Scientist: The target is multifunctional methyltransferase subunit TRM112-like protein from Myxobolidae: MKLLVHNILKSNDPASKIGYPLKLQIDEKTELHINYNANTIKNLLTKIDYGVLCDVSRIAGYDKLPDMLPSPDQQDEEFLKMVHHALLEIDVVEGSLEDPDTGRVYQIHNGIPNMIIEFSHVKF

The starting nanobody, numbered sequentially along its chain, is: QVQLQESGGGLVQPGGSLRLSCAASGSIPYIFDMGWYRQTPGNQRELVATIINGRKKKYADSLKGRFTISRENAENTVYLQMNSLKPEDTAIYYCKYGIVTEDGEFQEYWGQGTQVTVSS

The two are predicted to dock like this:
Amino acid sequence: MKLLVHNILKSNDPASKIGYPLKLQIDEKTELHINYNANTIKNLLTKIDYGVLCDVSRIAGYDKLPDMLPSPDQQDEEFLKMVHHALLEIDVVEGSLEDPDTGRVYQIHNGIPNMIIEFSHVKF
Amino acid sequence: QVQLQESGGGLVQPGGSLRLSCAASGSIPYIFDMGWYRQTPGNQRELVATIINGRKKKYADSLKGRFTISRENAENTVYLQMNSLKPEDTAIYYCKYGIVTEDGEFQEYWGQGTQVTVSS
């Protein structure tokens, strides 16, 4: 599971009020090589929850991201490459995702979060 | 592949209202954002409104208060409520979905567009 996928995932629990962000636990991770594209990262930065990315990147052992999103004129190529690495090059192979409202746990196996619950089927 | 179907366009008098809808079908792993853009002849497409991660709404500054973006929680459908329509709102309106694949790749999908004409 790439950290970008974590940034968009919400709980499927019907009892959940918000279900976001999911609490990440990492049992196994790997690093990927993904070709850098500055325009892709700039576009993503307008859409992602940056605070959530910072929190989970640190859980994954990547602490280079500044605590606060820099203003657009301060988003240089070095910063964009750090965001690229955090979003796309850190892959959670084994772990879990927990609903912060209900405590429901979703397993990550082979980099794939299982978001299925007993009474519904949710397609990713 | 994702397919987008727009509806709700047409001819309306100034001050009138329209509701656009855009339904997505096909394999949809993760929806990152859903939005509406518009285009007049000879100009680039401009943002009208978007919903990011089903929560955060953004509007073009000039349209805030007249247009409302919404979605149904259980549906892959986005709506644009357009009120107090003016002749300058005449354009082709496109829906756009930003999708993330299971492999974390971004894909953007556009509808074919629906014509909105505001004329007395």
């Amino acid at each position: 599971m790439k950290l970008l996928v974590h940034n968009i995932l919400k709980s499927n629990d019907p009892a959940s009020k918000i279900g976001y962000p999911l609490k990440l636990q990492i049992d196994e991770k790997t690093e990927l090589h993904i070709n850098y594209n500055a325009n892709t990262i700039k576009n993503l930065l307008t859409k992602i929850d940056y605070g959530v990315l910072c929190d989970v990147s640190r859980i994954a052992g990547y602490d280079k991201l500044p605590d606060m999103l820099p203003s657009p004129d301060q988003q240089d190529e070095e910063f964009l490459k750090m965001v690229h690495h955090a979003l796309l090059e850190i892959d959670v192979v084994e772990g879990s995702l927990e609903d912060p409202d209900t405590g429901r746990v979703y397993q990550i196996h082979n980099g794939i979060p299982n978001m299925i619950i007993e009474f519904s089927h949710v397609k990713f | 592949q994702v397919q987008l179907q727009e509806s709700g366009g047409g001819l309306v008098q100034p001050g009138g209202s329209l509701r656009l809808s855009c339904a997505a079908s096909g394999s949809i792993p993760y929806i990152f954002d859903m939005g509406w853009y518009r285009q007049t002849p000879g100009n680039q497409r401009e943002l009208v409104a978007t919903i990011i991660n089903g929560r955060k709404k953004k509007y073009a500054d000039s349209l805030k208060g007249r247009f409302t973006i919404s979605r149904e929680n259980a549906e892959n459908t986005v709506y644009l409520q357009m009120n107090s329509l003016k002749p300058e709102d005449t354009a082709i309106y496109y829906c756009k979905y930003g999708i993330v694949t299971e492999d974390g790749e971004f894909q953007e999908y556009w509808g074919q567009g629906t014509q909105v004409t505001v004329s007395s």

Colleague: All structures and outcomes here come from computation, and none from measurement.

Scientist: What does N53F+F106Y do to the nanobody?

Colleague: It gives a poorer predicted binder than the start. Originally, Asn53 in CDR2 rests against target Ile8, and Phe106 in CDR3 against target Leu44. The mutant cannot be placed reliably, so either the added bulk or the new hydroxyl could be responsible.

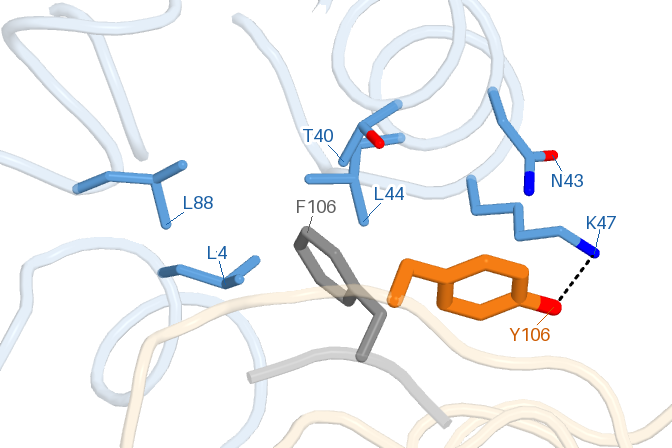
F106Y is shown near target Leu44 and Lys47, with the old side chain gray, the new one orange and target residues blue. These views use one predicted model apiece and draw its polar contacts as dashes; only those that persist from model to model count as bonds in the text.

Scientist: What about Y30L+F32Y, in CDR1?

Colleague: Predicted binding is about unchanged, so the starting design stays. Leu30 keeps the contacts with target Val5 and Leu9 and adds Ile8, while Tyr32 keeps target Ile8 and Lys47 but loses Leu44 and Ile48. The nanobody shifts, and its Asp33 loses a salt bridge to target Lys47 as its Arg55 gains one to target Asp49. Gains and losses may cancel.

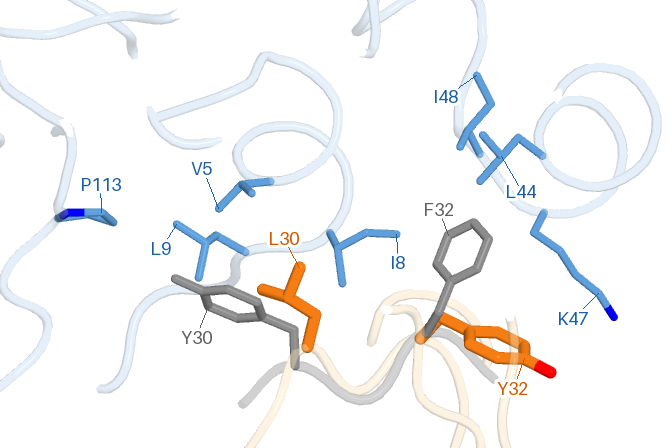
Y30L+F32Y is shown with target Val5, Ile8, Leu9 and Lys47.

Scientist: And F32R+I52L?

Colleague: That is a far poorer predicted binder, with no dependable placement. The binder's Phe32 lies against target Ile8, Leu44, Lys47 and Ile48, and its Ile52 against Lys47. Arginine plausibly suits neither the hydrophobic patch nor the lysine's charge, though I52L may contribute.

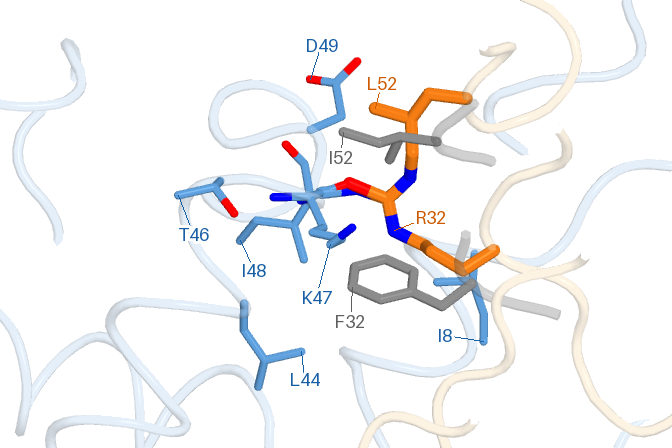
F32R+I52L appears beside target Ile8, Leu44, Lys47 and Ile48.

Scientist: How does Y30K+I52M+V100A fare?

Colleague: Predicted binding is much poorer, and the new contacts are uncertain. Tyr30 normally covers target Val5 and Leu9, while Val100 in CDR3 covers target Leu4 and Ile8. A charged lysine and a small alanine would probably bury these residues less well, but their effects cannot be separated from the methionine's.

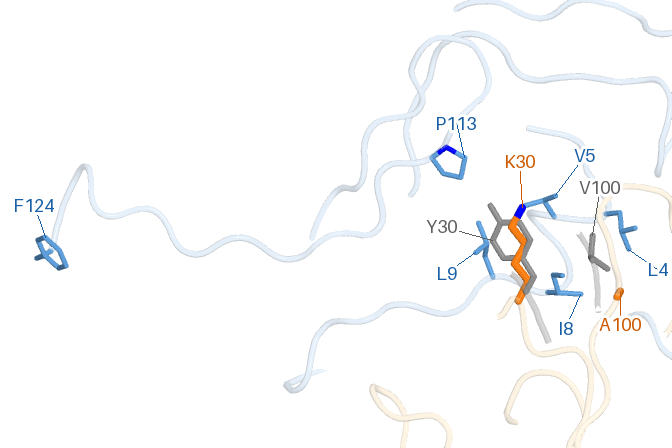
Y30K and V100A are drawn with target Leu4, Val5, Ile8 and Leu9.

Scientist: What happens with Y30F+F32V+D33L?

Colleague: The mutant is a far poorer predicted binder and has no trustworthy bound structure. Leucine cannot replace Asp33's salt bridge to target Lys47, valine has less reach than Phe32, and position 30 loses its hydroxyl. Any of these could matter.

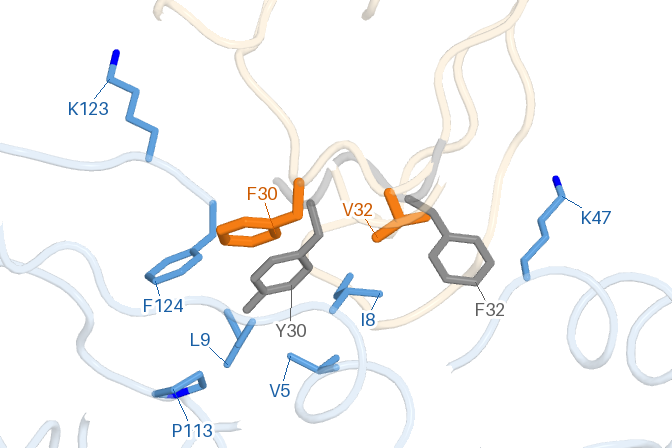
Y30F and F32V are overlaid on the earlier design's pose, near target Val5, Ile8, Leu9 and Lys47.

Scientist: And Y30L+F32Y+V100R?

Colleague: It is a much poorer predicted binder than the start, and its position on the target is unresolved. Since Y30L+F32Y alone is roughly neutral, V100R accounts for the drop in this background. A long, charged side chain probably fits badly where valine meets target Leu4 and Ile8.

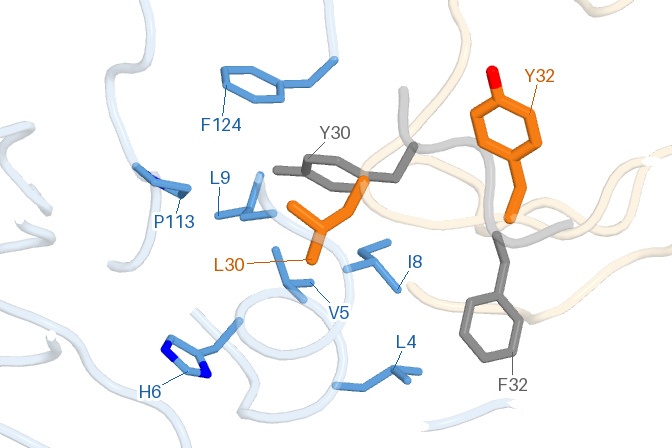
Y30L and F32Y are laid onto the earlier design's pose beside target Leu4, Val5, Ile8 and Leu9.

Scientist: What does E102L+Q107T do in CDR3?

Colleague: It makes a better predicted binder, which becomes the best design so far. Neither original residue has a lasting target contact. Afterwards Leu102 only grazes target Ile112, and Thr107 still has no steady partner, so the contacts do little to explain the gain.

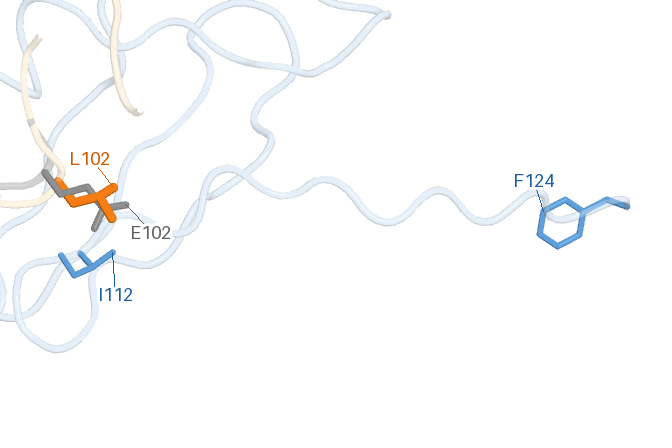
E102L is shown with target Ile112 and Phe124.

Scientist: Building on that, what about F32Y+T101I?

Colleague: The result is a far poorer predicted binder that cannot be positioned with confidence. In the best design so far, Phe32 also reaches target Leu4, and Thr101 brushes target Val5. Burying a hydroxyl among hydrophobic residues may be costly, but Tyr32 is tolerated alongside Y30L, so the context or Ile101 may matter.

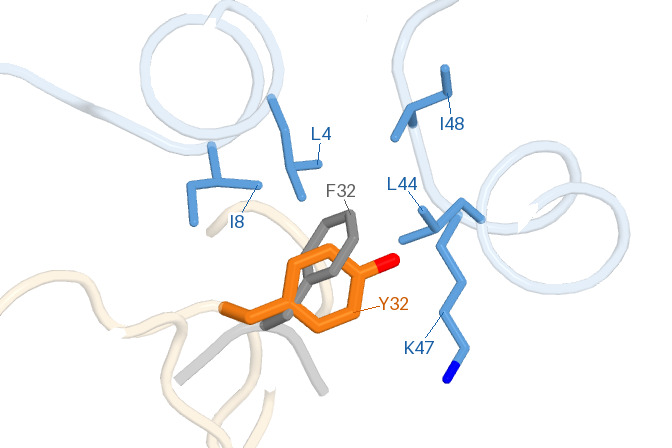
F32Y is drawn among target Leu4, Ile8, Leu44, Lys47 and Ile48.

Scientist: How about R55L+G104N?

Colleague: Predicted binding is poorer. Leu55 in CDR2 removes a positive charge near target Lys10 and lies against Lys10, Ile18 and Tyr20. However, Asn104 trades glycine's light contacts with target Lys2, Leu4, Val5 and Leu88 for a closer one with Lys2 alone. The binder's Lys58 and Asp103 lose hydrogen bonds, and its Phe106 leaves target Lys47. Those losses may outweigh the new packing.

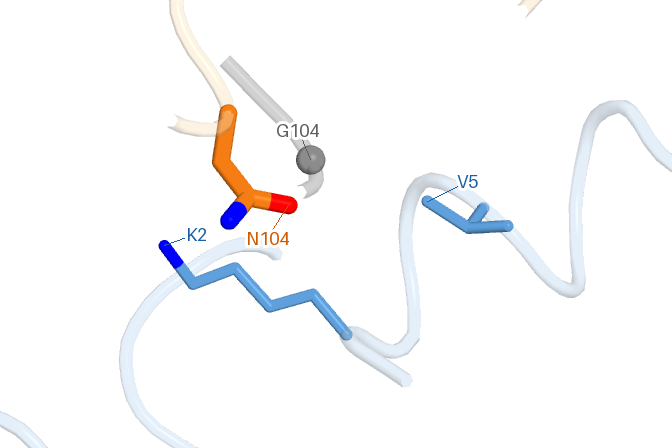
G104N appears next to target Lys2 and Val5.

Scientist: What comes of F32L+E105D?

Colleague: A far better predicted binder, and both mutations are carried forward. Leu32 retains only Ile8 and Lys47 of phenylalanine's target partners, while the binder's Tyr30 now also reaches Ile8. In CDR3, Glu105 has no steady contact, but the shorter Asp105 forms a salt bridge with target Lys2. That pairing may help, as may a better CDR1 fit, but neither mutation is tested alone.

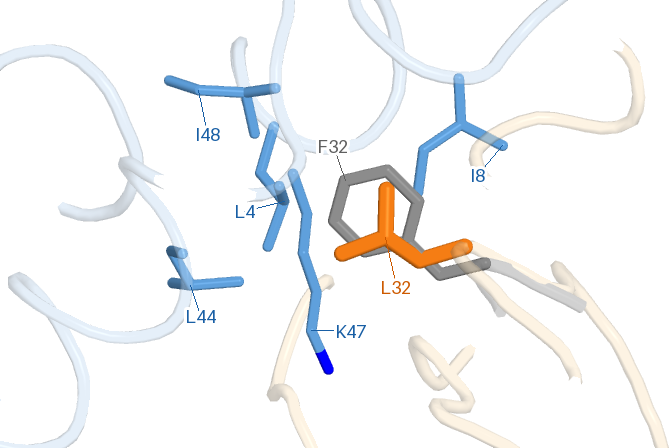
F32L is shown with target Leu4, Ile8, Leu44, Lys47 and Ile48.

Scientist: And Y30H+L32I?

Colleague: Against the best design so far, it is a much poorer predicted binder. Ile32 touches the same target residues as leucine, but His30 keeps only target Ile8, losing Val5 and Leu9. The binder's Asn53 and Lys58 also lose hydrogen bonds to the target backbone. The smaller, more polar ring may cover this patch inadequately, although isoleucine's branching could also interfere.

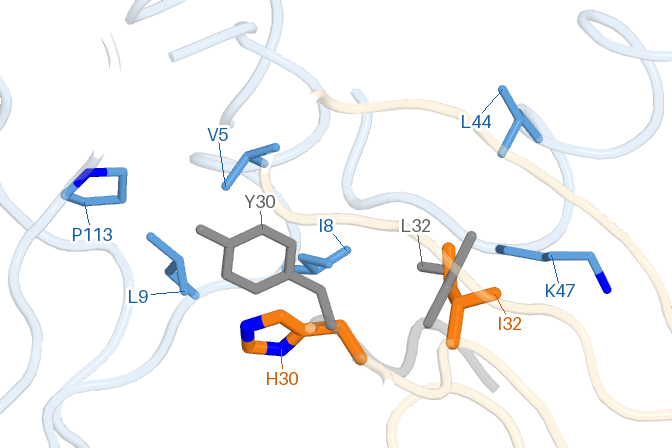
Y30H+L32I is drawn beside target Val5, Ile8, Leu9 and Lys47.

Scientist: What is the effect of K58T+T101S+D103G?

Colleague: This is a better predicted binder and takes over as the best design so far. Thr58 in CDR2 gives up lysine's hydrogen bond to the backbone of target Thr46, and Ser101 loses a faint contact with target Val5. Gly103 keeps the hydrogen bond to target Lys2, which uses the binder's backbone and so needs no aspartate. These contacts do not explain the improvement.

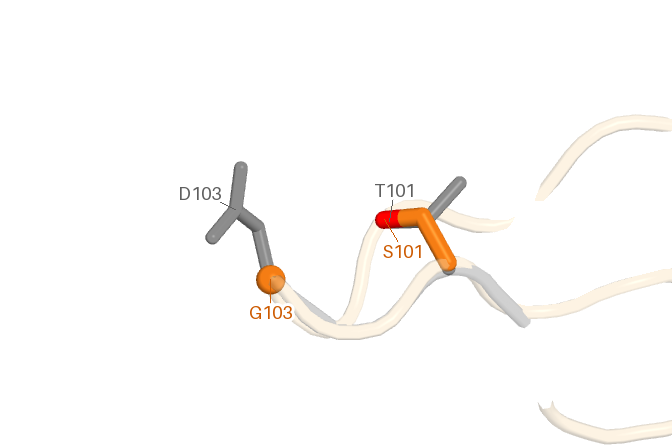
T101S and D103G are shown with no target residue close enough to draw.

Scientist: What about L32F+K96R?

Colleague: Predicted binding becomes far poorer. Phe32 regains target Leu4, Leu44 and Ile48, so broader contact does not guarantee improvement. Arg96 in CDR3, like the lysine it replaces, puts a positive charge near target Lys47, and the binder's Glu108 loses its salt bridge to that residue. Either mutation might disturb the arrangement around Lys47.

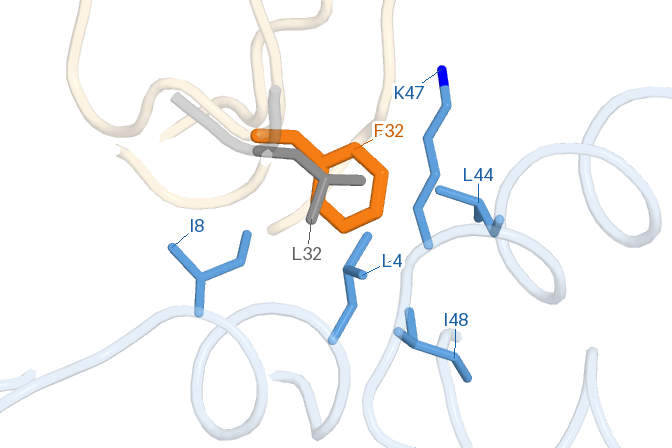
L32F appears among target Leu4, Ile8, Leu44, Lys47 and Ile48.

Scientist: How does Y30I+L32W+G103T turn out?

Colleague: It is a far poorer predicted binder. Trp32 spreads over the same target residues as phenylalanine, but Ile30 holds only target Leu9, and Thr103 loses the backbone hydrogen bond to target Lys2. Although the binder's Leu102 gains target Pro113, its Val100, Asp105 and Glu108 lose their links to target Leu4, Lys2 and Asn43, respectively. This suggests that CDR3 sits less well.

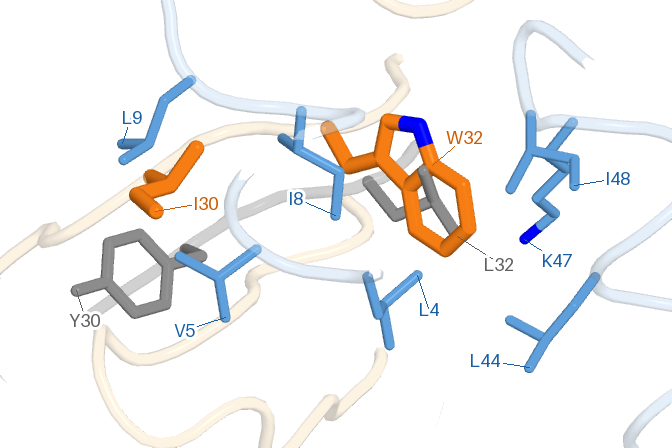
Y30I and L32W are shown with target Val5, Ile8, Leu9, Leu44 and Lys47.

Scientist: And L32Y+G104E?

Colleague: That gives a much poorer predicted binder, with no reliable placement. Tyrosine adds bulk and polarity where Leu32 meets target Ile8 and Lys47. Glutamate adds a charged side chain where Gly104 skims target Leu4, Val5 and Leu88. Crowding at either site is plausible.

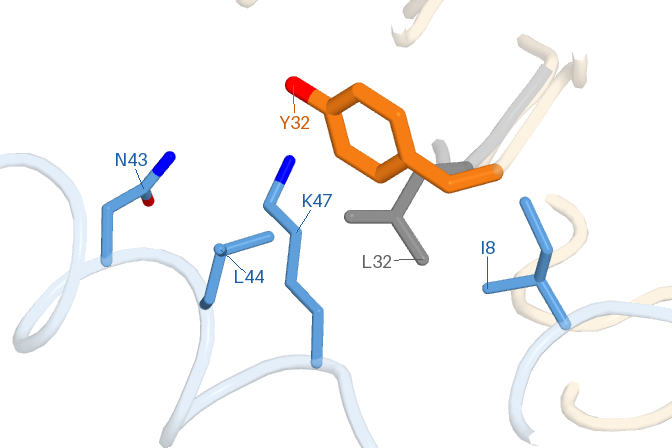
L32Y is drawn with target Ile8, Asn43, Leu44 and Lys47.

Scientist: Which design is best overall?

Colleague: The one carrying F32L+K58T+T101S+E102L+D103G+E105D+Q107T, a far better predicted binder than the start, with a confidently modelled interface: QVQLQESGGGLVQPGGSLRLSCAASGSIPYILDMGWYRQTPGNQRELVATIINGRKKTYADSLKGRFTISRENAENTVYLQMNSLKPEDTAIYYCKYGIVSLGGDFTEYWGQGTQVTVSS

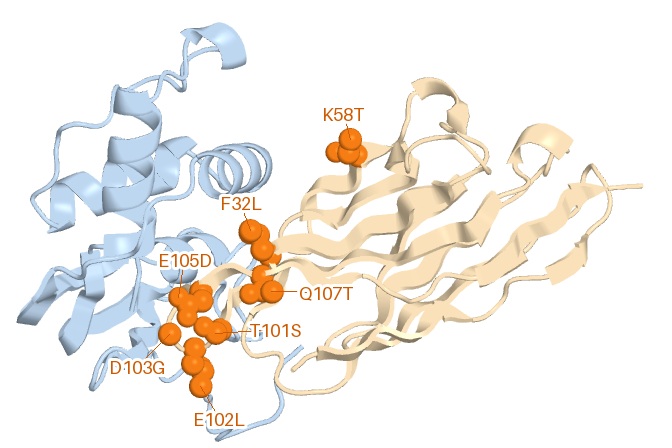
The whole final complex shows the target in pale blue, the binder in pale orange and side chains that differ from the start as orange spheres.

Scientist: So what does this target want from a binder?

Colleague: The predictions favor hydrophobic cover over target Leu4, Val5 and Ile8, in a helix, and the adjoining Leu9, supplied by the binder's Tyr30, Leu32 and Val100. On another target helix, Leu44 and Lys47 meet the binder's aromatic Phe106, with its Ile52 also against Lys47. Acidic binder residues pair with the target's lysines: Asp33 and Glu108 with Lys47, and Asp105 with Lys2. The favored CDR3 has glycines at 103 and 104, with a backbone hydrogen bond from Gly103 to target Lys2.

The clearest thing to avoid is arginine at binder position 100. The predictions also lean against lysine or histidine at 30, losing the acid at 33, adding a side chain at 104 and replacing Leu32 with an aromatic residue, though each of those lessons rests on mutations made in combination.